# Side-chain replacements in a nanobody against a DUF7352 domain-containing protein

The target is a DUF7352 domain-containing protein: MRTIYKYPIPIEGAFEIELPTGAMILSFQSQNGVPCIWAMVDTGFVEEERSFRLFGTGHPIGNIPKGVSLHYIGTMQQSQIPPLVWHLFEEAKK

The starting nanobody, numbered sequentially along its chain: QVQLQESGGGLVQAGGSLRLSCAASGNTDGTNYMGWYRQAPGKEREFVAAISRRGRAIYADSVKGRFTISRDNAKNTVYLQMNSLKPEDTAVYYCASIVADYWGQGTQVTVSS

In silico complex, binder last:
């Protein structure tokens, strides 16, 4: 069955999420103070690990493994005072 | 359709502990991320904790260090160990399929001072 799933994520510089194979990530937003991604999925498909990077505005982008590119997903404002803004990317192998 | 059955709620004194359980059965689509929401009278429902099938846990700031979520995949059961309970933790606790935004009937937790 095709549907949209929500996945809470940690505020960590690098993390993995298990998603059904072929999941399409739609958005990155806060819901009631919890950072989440939403993905279109087929619920019967086997889960696979997908790797992500999270950066704050102005933070250096480093520690990217060789042969890995970053695909931008979205930007989320965690707080306005103090301003905390996170930018989410997915790692992809070249 | 997944079926969610909560248990373990009750009355406890402040500083005490309580363990909630949630058994998932039926169609287990959406059990890859399970967790708990809670709703106190007159307040909006709030996220408490979630755990992935592989054991990765996420907590609301209000419960970090006091609550522990765990799961037993063989039993399709998720647990919430609640320690150092406060009157502010009084609420109906709902077991949920986090990914599908689906939850059960809820179990009452009451923390007296």
């Amino acid at each position: 069955m095709r549907t949209i799933y929500k996945y809470p994520i940690p505020i960590e510089g690098a993390f993995e999420i298990e998603l059904p194979t072929g999941a399409m990530i739609l958005s990155f937003q806060s819901q009631n103070g919890v950072p989440c991604i939403w993905a279109m999925v087929d619920t019967g498909f086997v889960e696979e690990e997908r790797s992500f990077r999270l950066f704050g505005t102005g933070h250096p982008i480093g520690n990217i493994p060789k042969g890995v590119s970053l695909h931008y997903i979205g930007t989320m404002q965690q707080s306005q005072i103090p301003p905390l803004v996170w930018h989410l990317f997915e790692e992809a192998k070249k | 359709q997944v079926q969610l059955q909560e248990s373990g709620g009750g009355l406890v004194q402040a500083g005490g502990s309580l363990r909630l359980s949630c058994a998932a059965s039926g169609n287990t689509d959406g059990t890859n991320y399970m967790g708990w929401y809670r709703q106190a009278p007159g307040k909006e429902r709030e996220f408490v904790a979630a755990i992935s099938r592989r054991g990765r846990a996420i907590y609301a700031d209000s419960v970090k260090g006091r609550f522990t979520i765990s799961r037993d995949n063989a039993k399709n059961t998720v647990y919430l160990q609640m320690n150092s309970l406060k009157p502010e933790d009084t609420a109906v606790y709902y077991c949920a399929s986090i990914v599908a935004d689906y939850w059960g009937q809820g179990t009452q937790v009451t923390v007296s001072s």

All structures and binding effects here are computed estimates that experiments would have to confirm.

## Arg53Thr and Ile98Asp

Replacing Arg53 in CDR2 with threonine and Ile98 in CDR3 with aspartate is predicted to destabilize the starting complex. Originally, Arg53 forms a salt bridge with target Glu47, and Ile98 rests against target Pro8. The mutant cannot be placed reliably; losing the charge pair or putting a carboxylate beside proline could be responsible.

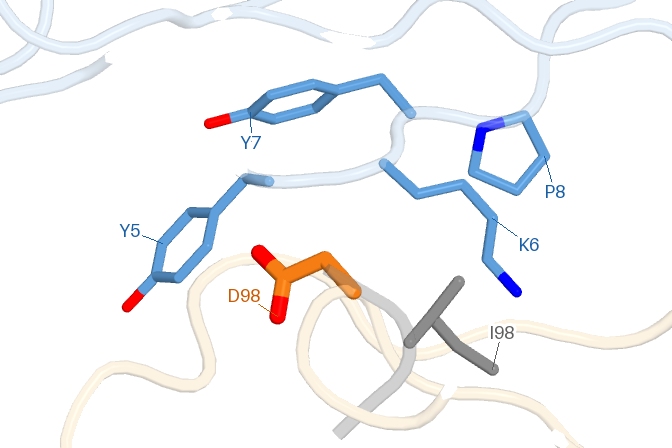
Ile98Asp near target Tyr7 and Pro8, with the old side chain gray, the new one orange and target residues blue. In every panel, a dashed line is a polar contact in that particular model; a bond that most other predictions lack is treated as absent in the text.

## Ala50Phe and Arg56Ile

With Ala50Phe and Arg56Ile, both in CDR2, predicted binding is weaker. Ala50 only grazes target Pro8, while Arg56 pairs with target Glu16. Phenylalanine may be too bulky, and isoleucine cannot form a salt bridge, but the mutant's position is too uncertain to check either explanation.

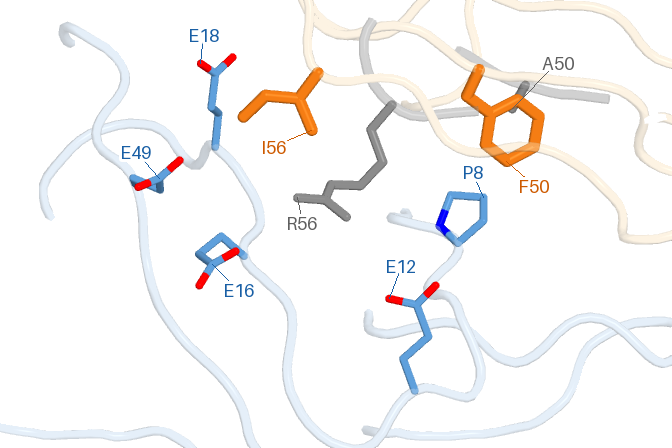
Ala50Phe and Arg56Ile with target Pro8, Glu12 and Glu16.

## Asp29Ala and Tyr33Glu

The CDR1 pair Asp29Ala and Tyr33Glu is disfavored by the calculation. Asp29 hydrogen-bonds to target Thr43, and Tyr33 lies against target Tyr7 and Pro8. No dependable arrangement emerges for the mutant, which removes a hydrogen-bonding group and may bring charge onto a largely nonpolar patch.

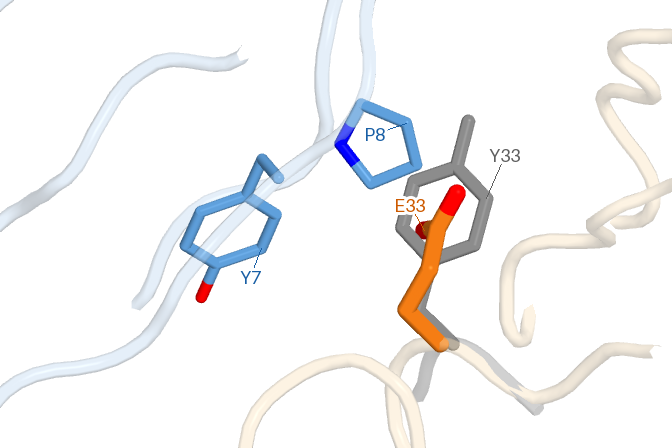
Tyr33Glu beside target Tyr7 and Pro8.

## Ser52Tyr

Ser52Tyr in CDR2 greatly increases predicted affinity, and this mutant becomes the best design so far. Serine makes no consistent contact, whereas the larger tyrosine reaches target Glu18, plausibly filling unused space.

Elsewhere, binder Asp29, Asn32 and Arg54 gain packing against target Met1, Tyr5 and Glu47, respectively. Framework contacts with target Lys6 and Val34 disappear, as does the contact of binder Ile58 with target Ile9.

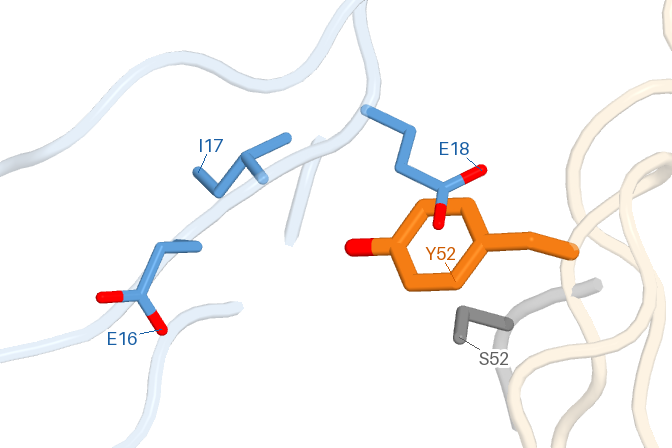
Ser52Tyr beside target Glu16, Ile17 and Glu18.

## Tyr33Asn and Asp101Glu

When Tyr33Asn in CDR1 and Asp101Glu in CDR3 are added, the modelled interface deteriorates sharply. Position 33 exchanges a glancing contact with target Tyr7 for a hydrogen bond to Glu47. Position 101 gives up its packing and salt bridge with target Lys6 for a hydrogen bond to Tyr5. The whole binder shifts, and the new bonds apparently fail to compensate.

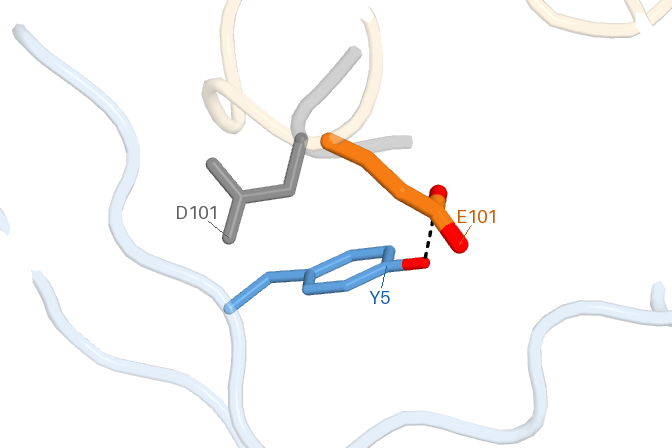
Asp101Glu near target Tyr5, with the old binder superimposed on the new pose.

## Tyr52His

Tyr52His makes predicted binding much weaker. Histidine still lies against target Glu18 and adds a hydrogen bond to Glu47, while binder Asp29 loses touch with target Met1 and Thr43. The local contacts do not explain so large a drop, but they suggest that reaching Glu18 is not enough.

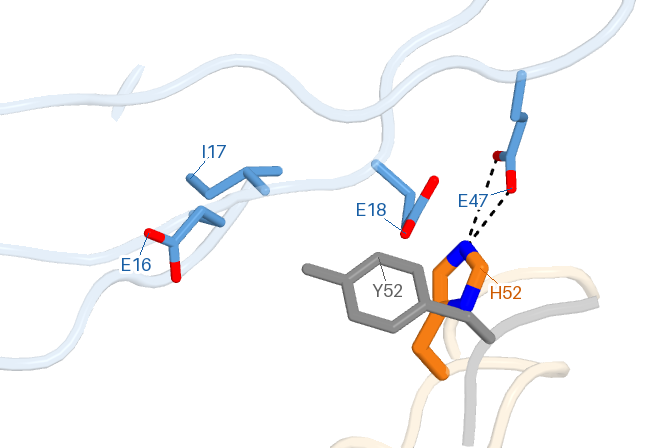
Tyr52His with target Glu18 and Glu47.

## Asp101Glu

On its own, Asp101Glu is predicted to destabilize the complex severely. Aspartate forms a salt bridge with target Lys6, and with glutamate the binder has no reliable placement. Since the charge is unchanged, the extra methylene group probably spoils the geometry.

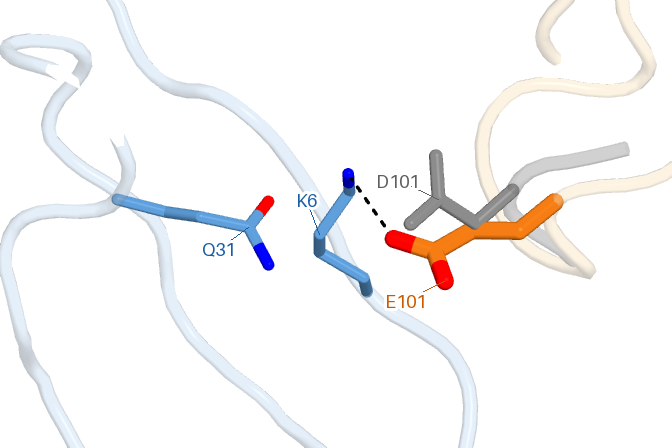
Asp101Glu near target Lys6 and Gln31.

## Val99Thr

Val99Thr in CDR3 is strongly disfavored by the calculation. Valine nestles against target Tyr5 and Tyr7 while its backbone hydrogen-bonds to that of Lys6. Threonine has a similar shape, yet leaves the binding mode uncertain, perhaps because its hydroxyl is costly to bury against these aromatic rings.

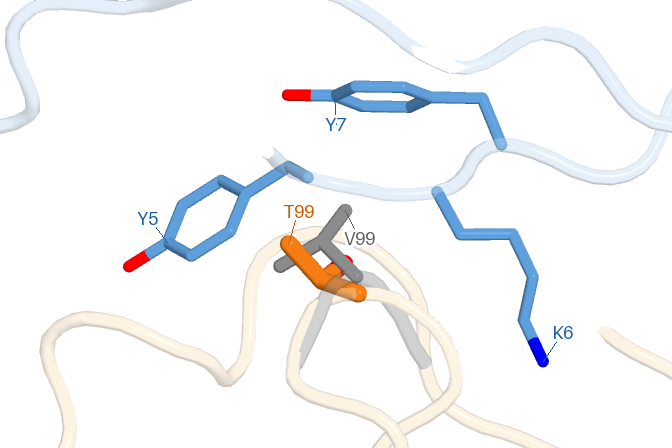
Val99Thr beside target Tyr5, Lys6 and Tyr7.

## Asp101Ile

With Asp101Ile, predicted affinity decreases steeply, and the model finds no convincing orientation. Isoleucine cannot replace the salt bridge to target Lys6. Together with the glutamate mutant, this suggests that the position needs both negative charge and a short side chain.

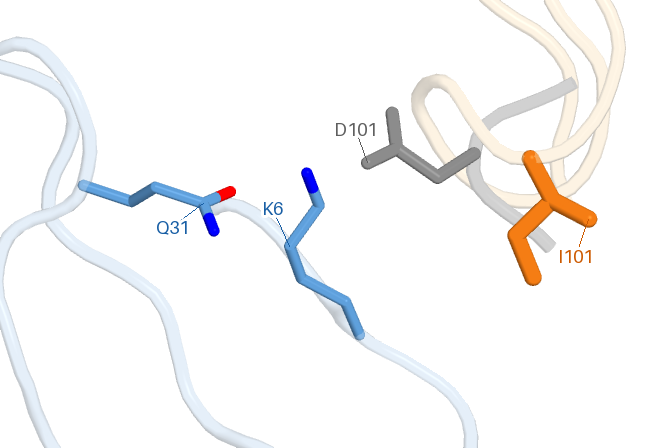
Asp101Ile near target Lys6 and Gln31.

## Val99Ile

Predicted binding is far weaker with Val99Ile. The side chain remains hydrophobic, but the complex can no longer be modelled with confidence. Space beside target Tyr5 and Tyr7 may be so limited that an added carbon disturbs the backbone bond to Lys6.

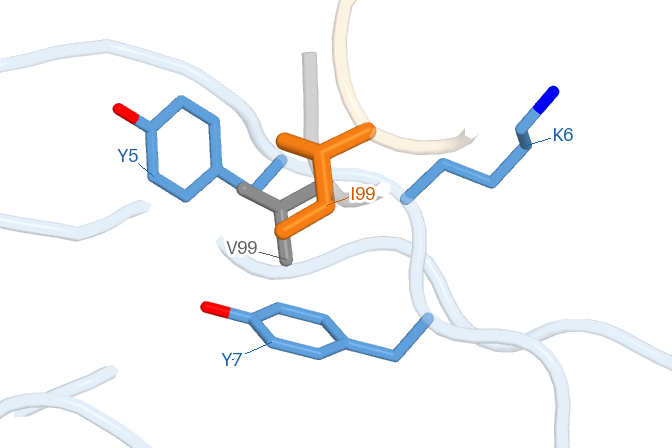
Val99Ile beside target Tyr5, Lys6 and Tyr7.

## Tyr52Ser and Val99Asp

Combining the reversion Tyr52Ser with Val99Asp makes the modelled interface deteriorate greatly. The binder shifts, and Ser52 hydrogen-bonds to target Glu18 in place of tyrosine's packing. Asp99 retains contact with target Tyr5 and the Lys6 backbone but loses Tyr7. Both removing the ring and introducing charge at a nonpolar site could contribute.

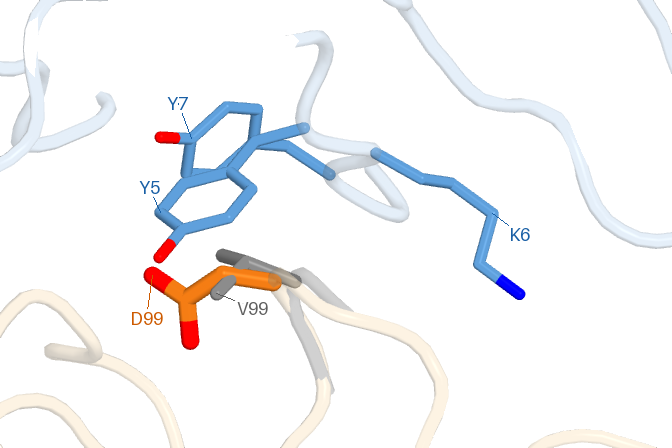
Val99Asp with target Tyr5, Lys6 and Tyr7.

## Gly30Asp and Tyr52Gln

Predicted affinity decreases with Gly30Asp in CDR1 and Tyr52Gln in CDR2. Asp30 hydrogen-bonds to target Tyr5, as the glycine backbone does, and Gln52 keeps contact with target Glu18 while adding a bond to its backbone. Packing elsewhere against target Met1, Tyr5 and Glu47 is lost, which may outweigh the added hydrogen bonding.

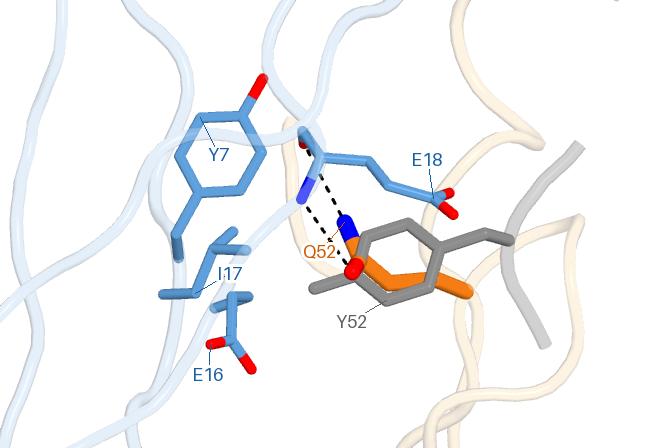
Tyr52Gln with target Tyr7, Ile17 and Glu18.

## Gly30Ser and Ile98Met

Gly30Ser in CDR1 and Ile98Met in CDR3 are together predicted to stabilize the complex, and both join Tyr52 in the best design so far. Ser30 leans against target Tyr5 in place of glycine's backbone hydrogen bond. Met98 only brushes target Lys6 and Pro8, whereas isoleucine sits against Pro8. These contacts do not explain the gain, and neither replacement can be credited separately.

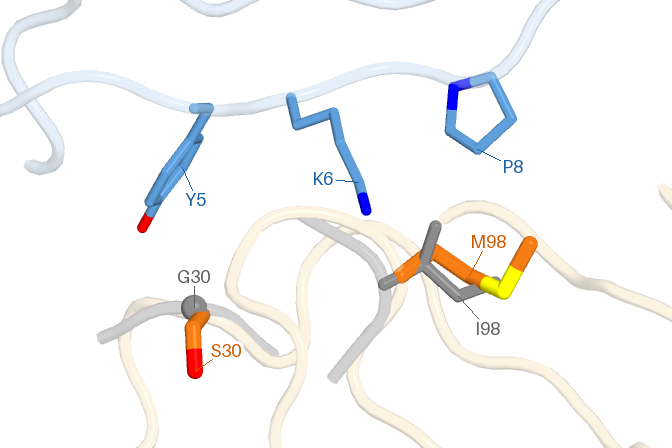
Gly30Ser and Ile98Met with target Tyr5, Lys6 and Pro8.

## Tyr33Val

Tyr33Val in CDR1 makes predicted binding stronger and is carried forward. Tyrosine touches only target Tyr7 in the preceding design, while valine meets both Tyr7 and Pro8.

A compact nonpolar group may let its neighbors settle closer: binder Tyr52 now reaches target Tyr7, Phe47 meets target Val34, and Asn32 hydrogen-bonds to target Glu47. The gain comes even though binder Asp29 lets go of target Thr43, and Ser30 of target Tyr5.

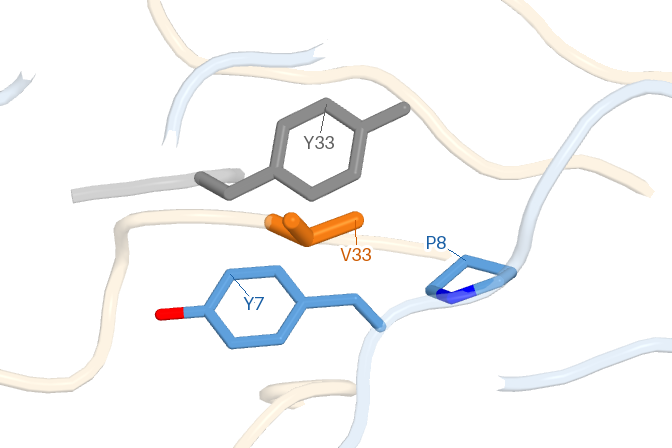
Tyr33Val beside target Tyr7 and Pro8.

## Ile58Met

Ile58Met in CDR2 leaves predicted affinity essentially unchanged, so the best design so far keeps isoleucine. Both side chains cover target Pro8, Ile9 and Pro10, suggesting that this nonpolar stretch accepts different hydrophobic shapes.

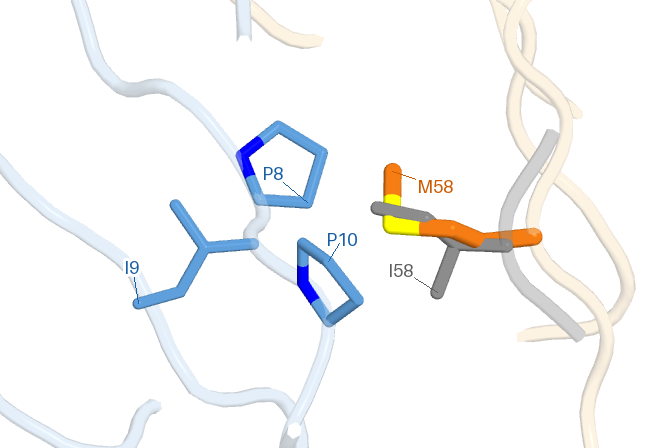
Ile58Met against target Pro8, Ile9 and Pro10.

## Ile58Asn and Val99Asp

The calculation heavily disfavors Ile58Asn combined with Val99Asp. Ile58 covers target Pro8 through Pro10, and Val99 meets target Tyr5 and Tyr7, but the mutant yields no trustworthy placement. Polar groups probably suit these surfaces poorly, although each replacement's share is unknown.

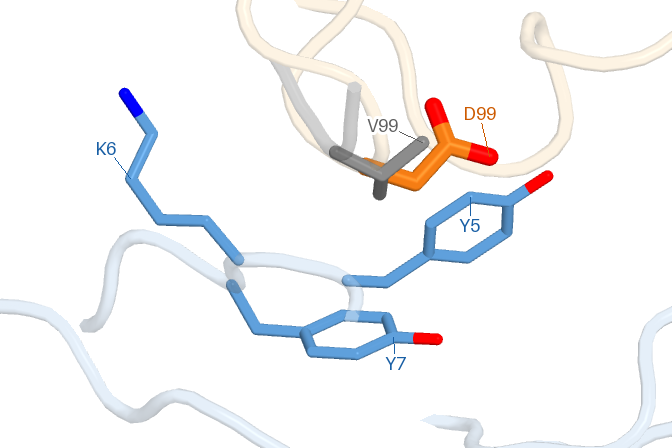
Val99Asp near target Tyr5, Lys6 and Tyr7.

## The final design and the target's preferences

The best design overall carries Gly30Ser, Tyr33Val, Ser52Tyr and Ile98Met. Its interface is modelled with confidence, and its predicted binding is much stronger than that of the starting nanobody.

Final sequence: QVQLQESGGGLVQAGGSLRLSCAASGNTDSTNVMGWYRQAPGKEREFVAAIYRRGRAIYADSVKGRFTISRDNAKNTVYLQMNSLKPEDTAVYYCASMVADYWGQGTQVTVSS

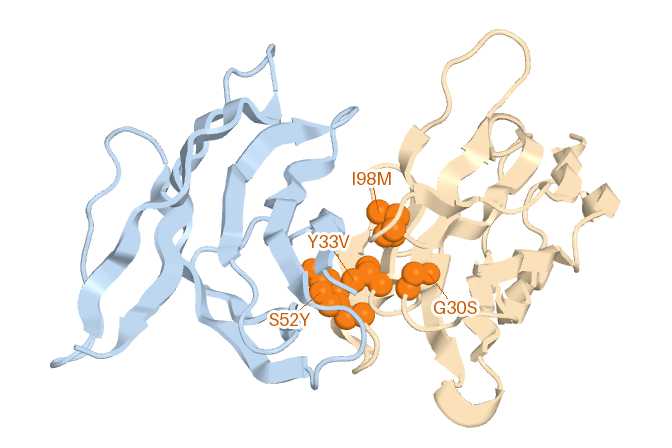
The final complex, with the target pale blue, the binder pale orange and side chains that differ from the start as orange spheres.

The predictions favor a close, mostly nonpolar fit along target Tyr5 through Pro10. Valine is preferred at binder position 99, where it bonds to the backbone of target Lys6, and aspartate at 101, where it pairs with that lysine's charge. Even conservative replacements at these positions are strongly disfavored. Around target Pro8, the calculation favors compact valine at binder position 33 and accepts isoleucine or methionine at 58. Met98 is supported only in combination with Ser30.

At binder position 52, the predictions favor tyrosine, which in the final model contacts target Tyr7, Ile17 and Glu18 and hydrogen-bonds to the Pro8 backbone. Nearby, binder Arg53, Arg54 and Arg56 pair with target Glu47, Glu18 and Glu12, respectively. Positive charge therefore appears to suit this acidic region, though no mutant isolates its contribution.

The calculations argue against replacing Tyr52, changing the size or polarity of Val99 or Asp101, and placing acidic side chains against the target's tyrosine and proline surface.